# Interface substitutions in a minibinder against an XRE family regulator

The binder covered a largely polar surface of an XRE family transcriptional regulator from Pseudomonadota. This surface comprised a tyrosine-bearing loop and the serine-rich start of a helix, flanked by acidic and basic patches.

Target sequence: MRIDARYLKQLRRYRGLSQERLSDGCIDAGHYVSLSSIKRAEAGKCILYRTAGNLARYFNISVESLMGKDD

Starting binder, 94 residues: SPLTPEERRVIENLIDVIEVLRQLAAAAKSEKAQEAFANAIKAIRQLIKELELDKLDELADELEKVADSLKDMAEDDREEFRDVIRYLRRVGER

This is the structural model for those sequences.
């Protein structure tokens, strides 16, 4: 699935996180997200549905918001 | 006895890792790569079942030896596998 790469980058940068620190934060919370997945997502590539769900859980938003469908 | 919150988070992460390995296996072109990922999944499931999470660094060592033989995989998939190995080692070294 494809998420809103610009929005993901914005969410991450607002928290002052590098891509690596975002991955570590997700993992520390029990929501496995690899560094490679974050790089692909911010490059506009497709990622796993489970990975998108874990990112959404980390930011406490819906998957729909992360996909840019919560207009 | 019930799982600690930390153990629960690690197990939740490992279940996600199993799904990543399933996708890598589905993308793999060689039987050697497919078998390596299937064996990794089986090993992780067993270590979760036995709660032997400290042995994941040994599994990471085994998988690293196999990783060098997986030249057929796309670079993105190889990076994903390297990230899995890093995580398993981190869990096992705690």
């Amino acid at each position: 699935m494809r998420i809103d790469a610009r929005y993901l980058k914005q969410l991450r940068r607002y928290r002052g996180l590098s891509q690596e620190r975002l991955s570590d934060g997700c993992i520390d919370a029990g929501h496995y997200v690899s560094l490679s997945s974050i790089k692909r997502a911010e490059a506009g590539k497709c990622i796993l549905y489970r990975t998108a769900g874990n990112l959404a859980r980390y930011f406490n938003i819906s998957v729909e918001s992360l996909m840019g469908k919560d207009d | 006895s019930p799982l600690t919150p930390e153990e629960r988070r690690v197990i939740e992460n490992l279940i996600d890792v199993i799904e990543v390995l399933r996708q890598l296996a589905a993308a793999a072109k060689s039987e050697k790569a497919q078998e390596a990922f299937a064996n990794a999944i089986k090993a992780i499931r067993q270590l979760i079942k036995e709660l032997e999470l400290d042995k994941l660094d040994e599994l990471a060592d085994e998988l690293e030896k196999v990783a060098d033989s997986l030249k057929d995989m796309a670079e993105d998939d190889r990076e994903e596998f390297r990230d899995v190995i890093r995580y398993l080692r981190r869990v096992g070294e705690r």

Binder helix 1 ran along the target's Gly30–Tyr32 loop and reached its Arg50, while helix 4 spanned the target's Asp24, Ser34–Ser37 segment and Lys45. All structures were modelled, and each effect on binding was computed rather than measured. Every variant carried substitutions in the current lead, the best binder up to that point.

## 1. Positions 9 and 79

Arg9Lys with Glu79Ser ranked better than the start and became the current lead. Lys9 still lay against target Ala29 and Gly30 but lost the hydrogen bond to the target's Asp28 backbone. Position 79 bonded to target Ser36 through its main chain, which serine preserved. Binder Asp76 gained a salt bridge to target Arg40, a possible source of the improvement.

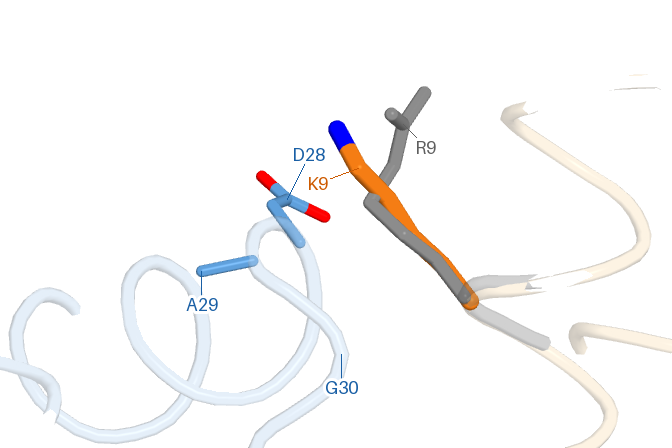
Arg9Lys near target Asp28, Ala29 and Gly30, with the old side chain gray, the new one orange and target residues blue. Here and below, any dashes link polar atoms that lie close in one sampled model; the description keeps to bonds found in a majority of the models.

## 2. Positions 76 and 80

Asp76Tyr with Glu80Thr was predicted to be very harmful, and no reliable complex emerged. Binder Asp76 had paired with target Arg40 and Lys45, and binder Glu80 had hydrogen-bonded to target Ser34 and Ser37. A neutral ring and a short threonine probably could not replace these carboxylates.

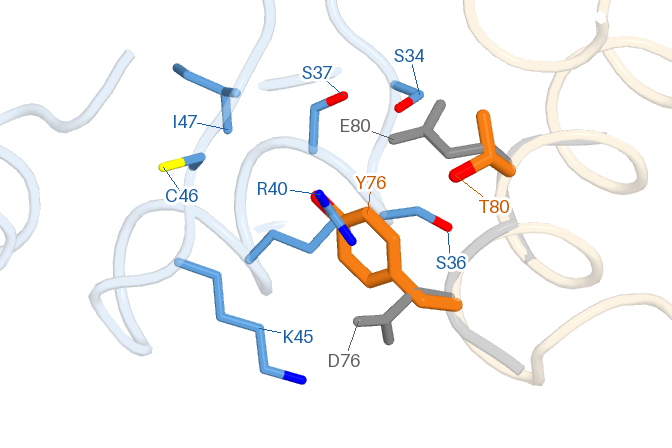
Asp76Tyr and Glu80Thr, overlaid on the earlier pose, near target Ser34, Ser37, Arg40 and Lys45.

## 3. Positions 12, 17 and 83

Glu12Met, Val17Ile and Asp83Glu together ranked far worse, leaving the binder's placement uncertain. Binder Glu12 had only grazed target Gly30, whereas binder Val17 had rested on target Tyr32 and binder Asp83 had hydrogen-bonded to target Ser36. An extra carbon at either of these closer contacts may have spoiled the fit.

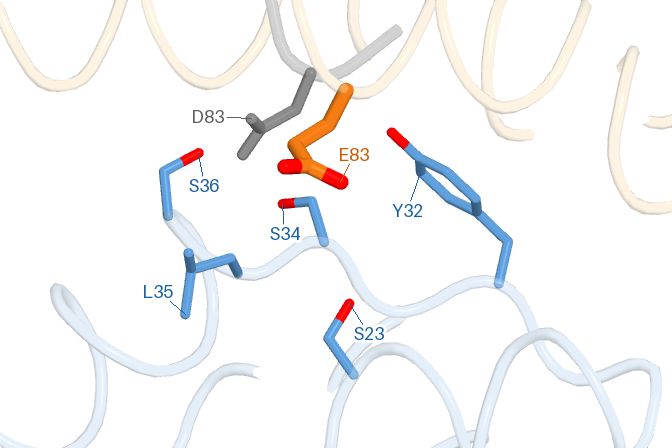
Asp83Glu near target Ser34, Leu35 and Ser36.

## 4. Positions 16, 79 and 83

The combination of Asp16Lys, Ser79Glu and Asp83Glu was computed to be strongly unfavorable. Lys16 lost aspartate's salt bridge to target Arg50 and its hydrogen bonds to target Tyr32 and Asn54, and plausibly introduced charge repulsion. Neither new glutamate retained a hydrogen bond to target Ser36, so both helices lost polar contacts.

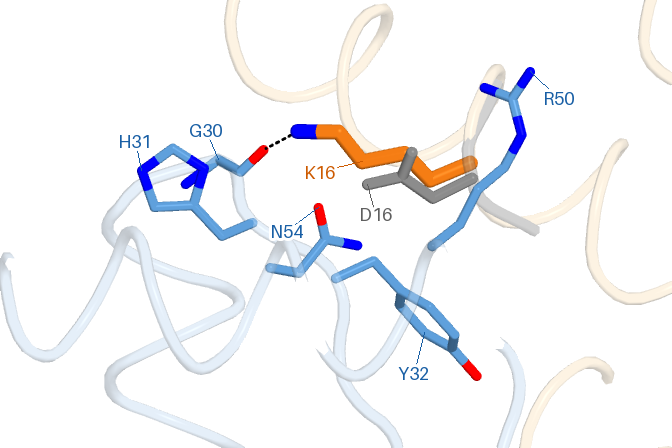
Asp16Lys near target Tyr32, Arg50 and Asn54.

## 5. Positions 76 and 90

Asp76Asn with Arg90Lys ranked worse. Neutral Asn76 still touched target Arg40 but could not form salt bridges. Lys90 kept its charge yet lost the bridges to target Asp24 and Asp28, perhaps because lysine lacks the reach and breadth of arginine's guanidinium group.

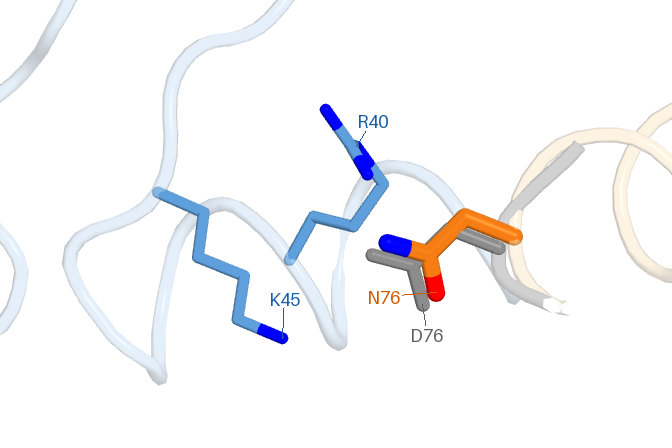
Asp76Asn near target Arg40 and Lys45.

## 6. Positions 23, 79 and 90

Gln23Trp, Ser79His and Arg90Pro were jointly predicted to be very harmful, with no dependable binding mode. Proline removed the charge facing target Asp24 and Asp28 and probably distorted helix 4. Added bulk beside target Leu48 and Ser36 may also have contributed.

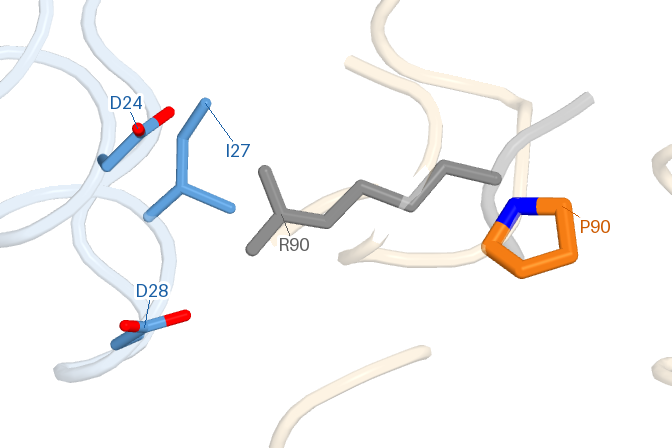
Arg90Pro, overlaid on the earlier pose, near target Asp24, Ile27 and Asp28.

## 7. Positions 13, 16 and 80

The variant carrying Asn13Lys, Asp16Lys and Glu80Asn ranked far worse. Binder Asn13 had hydrogen-bonded to the backbone of target Ile27, His31 and Tyr32, a role suited to an amide that both donates and accepts. The binder shifted, with its Lys13 pairing with target Asp28, its Lys16 leaving target Arg50, and its Asn80 bonding to target Tyr32 instead of the serines.

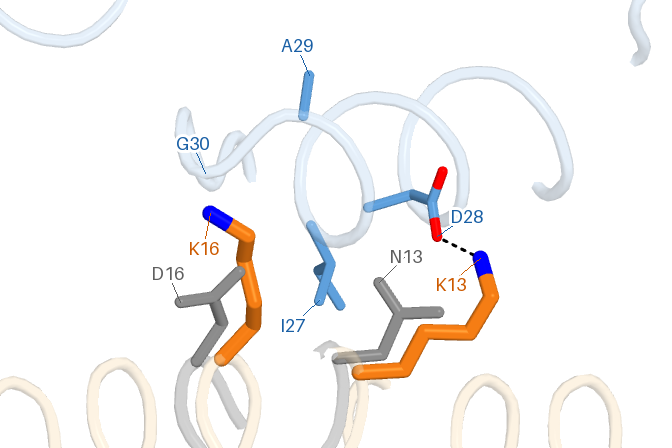
Asn13Lys and Asp16Lys near target Ile27–Gly30, with the old binder overlaid on the new pose.

## 8. Positions 12, 16 and 38

Glu12Asn, Asp16Ser and Ala38Leu were predicted to be helpful as a set, and all entered the current lead. Ser16 kept the hydrogen bond to target Asn54 but gave up the salt bridge to target Arg50 and the bond to the target's Tyr32 backbone. Binder Arg90 also lost its bridge to target Asp28. Asn12 remained peripheral and Leu38, in helix 2, made no lasting target contact, so the contacts did not explain the gain.

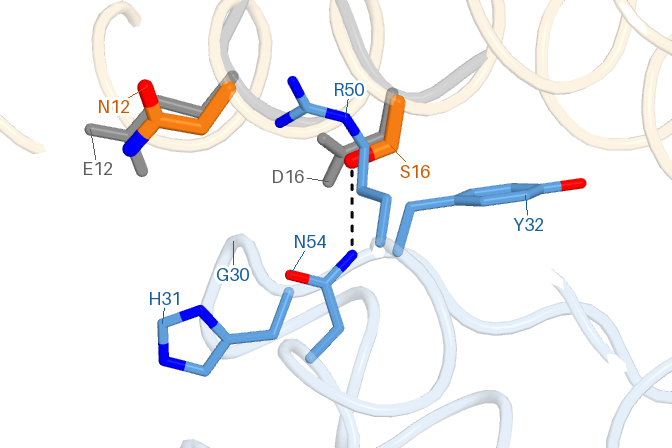
Asp16Ser and Glu12Asn near target Gly30, Tyr32, Arg50 and Asn54.

## 9. Positions 12, 16 and 79

Asn12Thr, Ser16Glu and Ser79Leu together were computed to be unfavorable. Glu16 gained a salt bridge to target Arg50 and Thr12 stayed marginal, while Leu79 lost the main-chain bond to target Ser36. Added charge pairing apparently did not offset the costs, which may have included accommodating longer side chains.

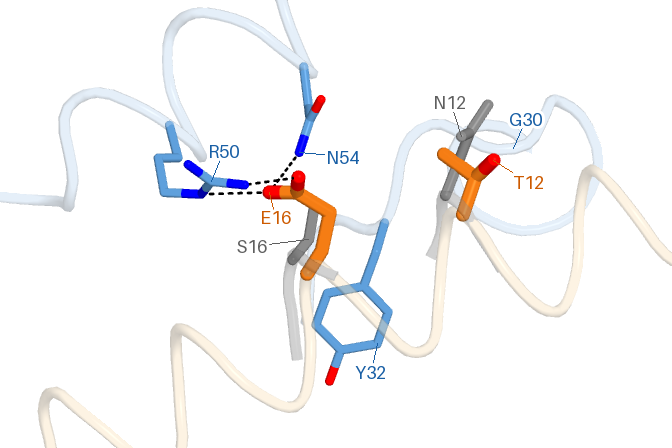
Ser16Glu and Asn12Thr near target Gly30, Tyr32, Arg50 and Asn54.

## 10. Positions 16 and 83

Ser16Trp with Asp83Thr ranked far worse. The binder moved, placing Trp16 against target Tyr32 and Leu48, and the two positions lost their hydrogen bonds to target Asn54 and Ser36. The bulky indole, the missing carboxylate or both could have displaced it.

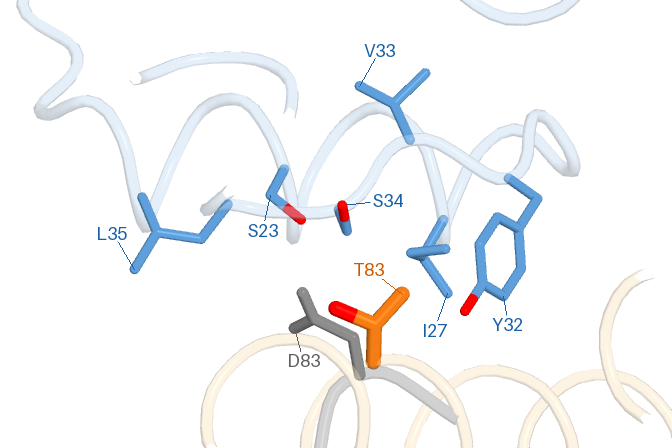
Asp83Thr near target Ile27, Tyr32 and Ser34, with the old binder overlaid on the new pose.

## 11. Positions 15 and 19

Ile15Phe with Glu19Leu was predicted to be harmless but was not retained. Phe15 only brushed target Arg50, and Leu19 leaned on it as glutamate had, suggesting that this contact needed no charge. Binder Ser16 gained a hydrogen bond to target Arg50, while binder Glu80 lost one to target Ser37.

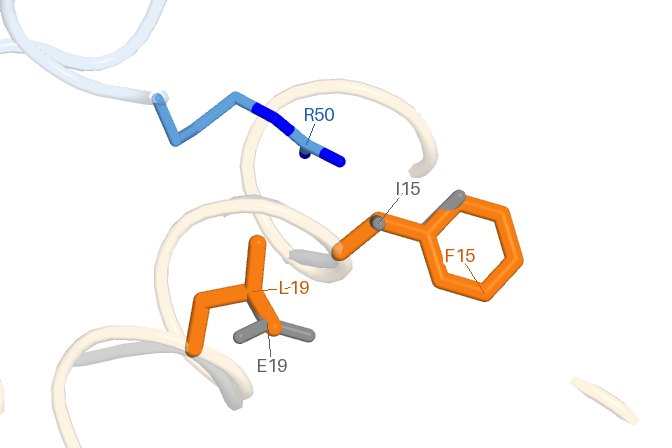
Glu19Leu and Ile15Phe near target Arg50.

## 12. Positions 16 and 76

Ser16Asp with Asp76Asn ranked worse. Asp16 recovered its salt bridge to target Arg50 and its bond to the target's Tyr32 backbone, but Asn76 lost the bridge to target Lys45. Variant 5 shared Asp76Asn, which suggested that this charge mattered, although neither variant isolated it.

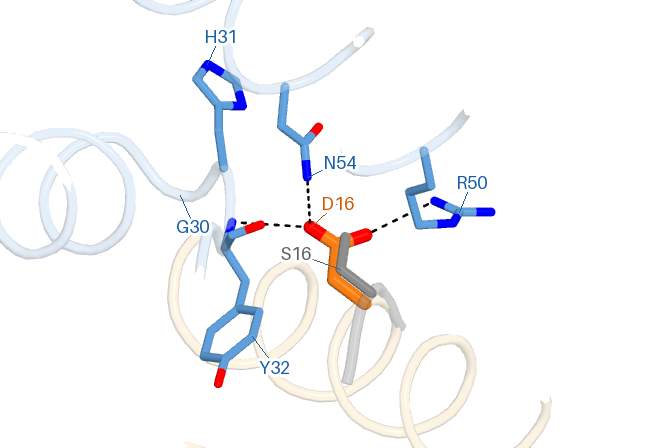
Ser16Asp near target Tyr32, Arg50 and Asn54.

## 13. Positions 12, 80 and 83

Combining Asn12Ser, Glu80Val and Asp83Tyr was computed to be highly unfavorable, and the binder could not be placed reliably. Position 12 had made little contact, so the likelier cause was losing both carboxylates at target Ser34, Ser36 and Ser37. Serine hydroxyls and the exposed backbone amides at the start of a helix generally suit acidic partners.

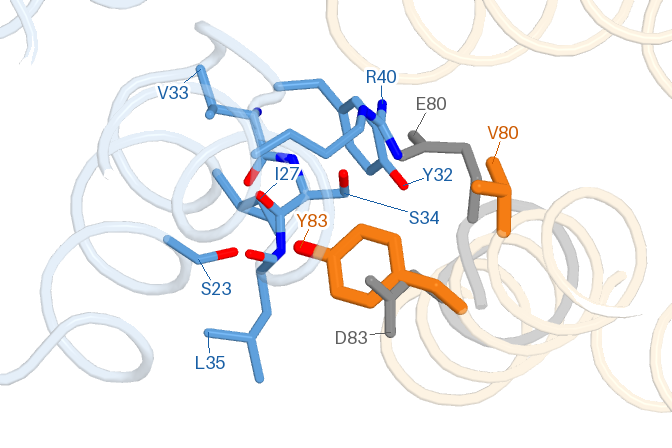
Asp83Tyr and Glu80Val, overlaid on the earlier pose, near target Tyr32, Ser34 and Arg40.

## 14. Positions 13 and 83

Asn13Lys with Asp83Glu ranked far worse and gave no convincing complex. Both original residues had hydrogen-bonded to the target backbone, at the Tyr32 loop and Ser36 respectively. Such bonds demand close geometric matching, which longer side chains probably upset.

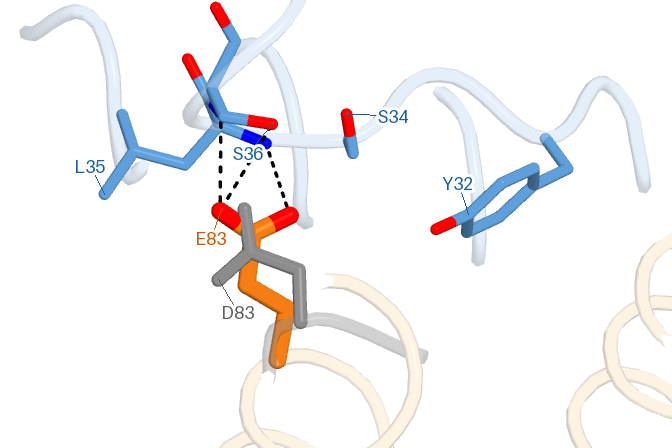
Asp83Glu near target Tyr32, Ser34 and Ser36.

## 15. Positions 15, 57 and 79

Ile15Lys, Asp57Leu and Ser79Asp together ranked about level with the current lead, which was kept. Lys15 remained at the fringe of target Arg50, and Leu57, in helix 3, had no stable target contact. Binder positions 79 and 83 each lost a hydrogen bond to target Ser36 without evident cost, though binder Asp83 kept its bond to that residue's backbone.

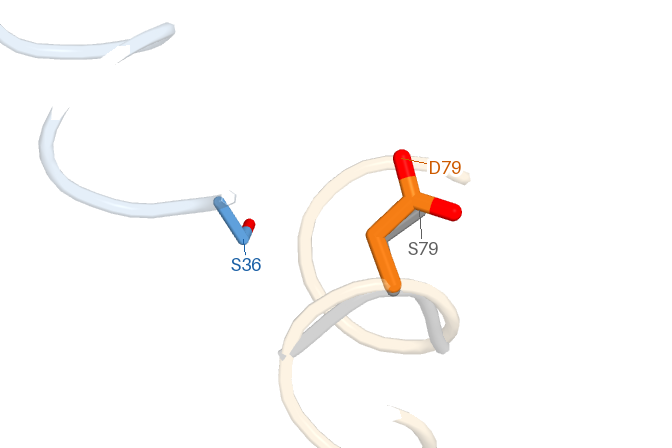
Ser79Asp near target Ser36.

## 16. Positions 12, 16 and 50

Asn12Gly, Ser16Gly and Glu50Leu were predicted to be harmless together and were not carried forward. Gly16 lost the bond to target Asn54, while binder positions 12 and 50 still made little or no contact. Serine's bond was apparently dispensable, or was offset by new contacts such as a backbone bond between binder Asn13 and target Gly30.

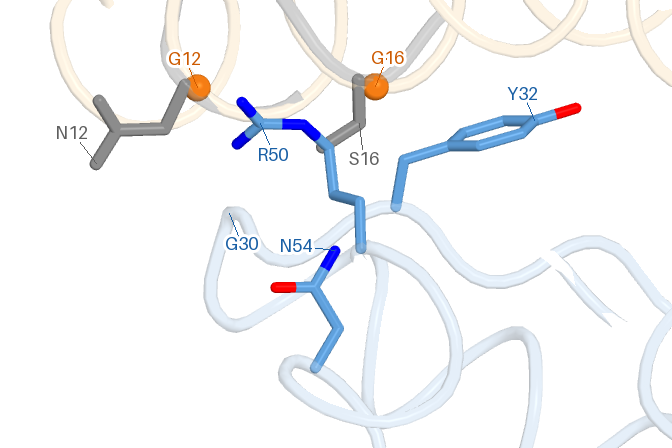
Ser16Gly and Asn12Gly near target Gly30, Tyr32, Arg50 and Asn54.

## 17. Positions 13 and 90

Asn13Ala with Arg90Leu was computed to be strongly unfavorable, leaving no well-defined placement. Alanine could not reproduce the amide's bonds to the target loop, and leucine could not pair with target Asp24. Either loss may have been decisive.

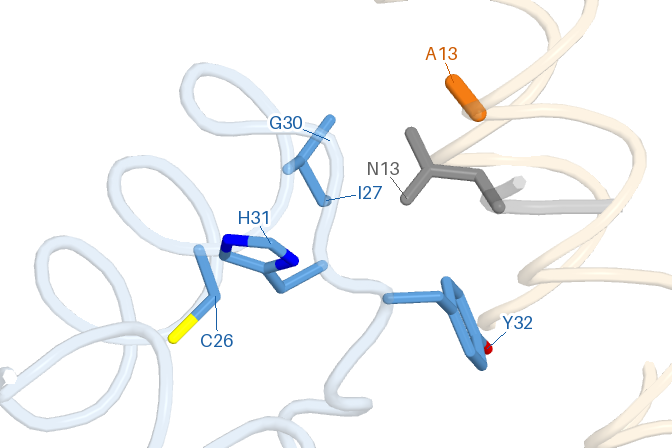
Asn13Ala near target Ile27, His31 and Tyr32.

## 18. Positions 9 and 57

Lys9Arg with Asp57Leu ranked about the same, and the current lead stood. Arg9 lay against target Ala29 and Gly30 as lysine had, and Leu57 stayed off the interface. Either long basic side chain appeared to serve at position 9.

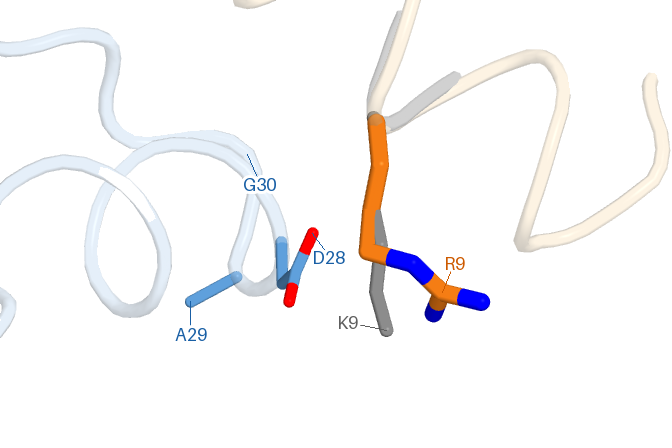
Lys9Arg near target Asp28, Ala29 and Gly30.

## 19. Positions 13 and 16

Asn13Lys with Ser16Trp was predicted to be very harmful, and no trustworthy complex resulted. Two compact residues that had hydrogen-bonded to the target's loop and Asn54 gave way to large ones, which probably kept helix 1 from seating against target Tyr32.

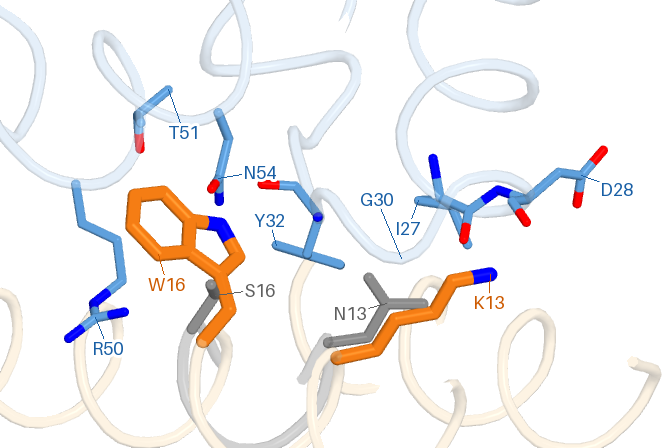
Asn13Lys and Ser16Trp, overlaid on the earlier pose, near target Ile27, Tyr32, Arg50 and Asn54.

## Final design and target preferences

Variant 8 was the best design, carrying Arg9Lys, Glu12Asn, Asp16Ser, Ala38Leu and Glu79Ser. It ranked far better than the start, and its interface was predicted with confidence.

Final sequence: SPLTPEERKVINNLISVIEVLRQLAAAAKSEKAQEAFLNAIKAIRQLIKELELDKLDELADELEKVADSLKDMAEDDRSEFRDVIRYLRRVGER

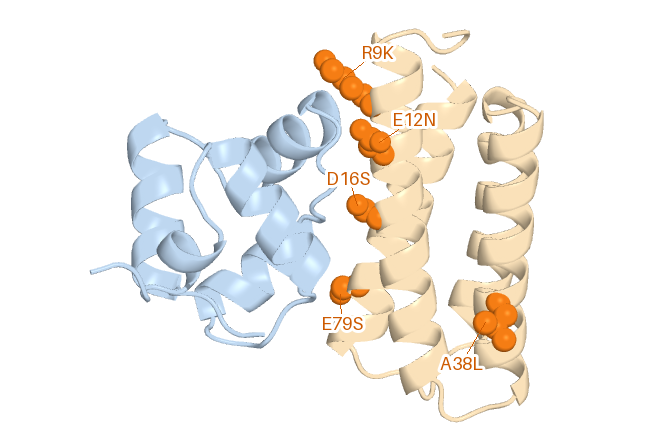
The final complex, with the target pale blue, the binder pale orange and side chains that differ from the start as orange spheres.

The predictions favored closely fitted polar contacts, although substitutions always came in groups and individual roles remained inferences. On binder helix 1, they favored the Asn13 amide against the target's loop backbone and a small residue at position 16. On helix 4, they favored the Glu80 and Asp83 carboxylates at the target's serines, acidic Asp76 facing target Lys45, and Arg90 facing target Asp24. Binder Val17 and Tyr87 supplied nonpolar packing around target Tyr32, though Tyr87 was never varied.

Binder positions 9, 12, 15, 19 and 79 tolerated some change. The predictions disfavored variants that replaced Asn13 or Arg90, put lysine or tryptophan at position 16, neutralized the acids at 76, 80 or 83, or lengthened Asp83 even to glutamate.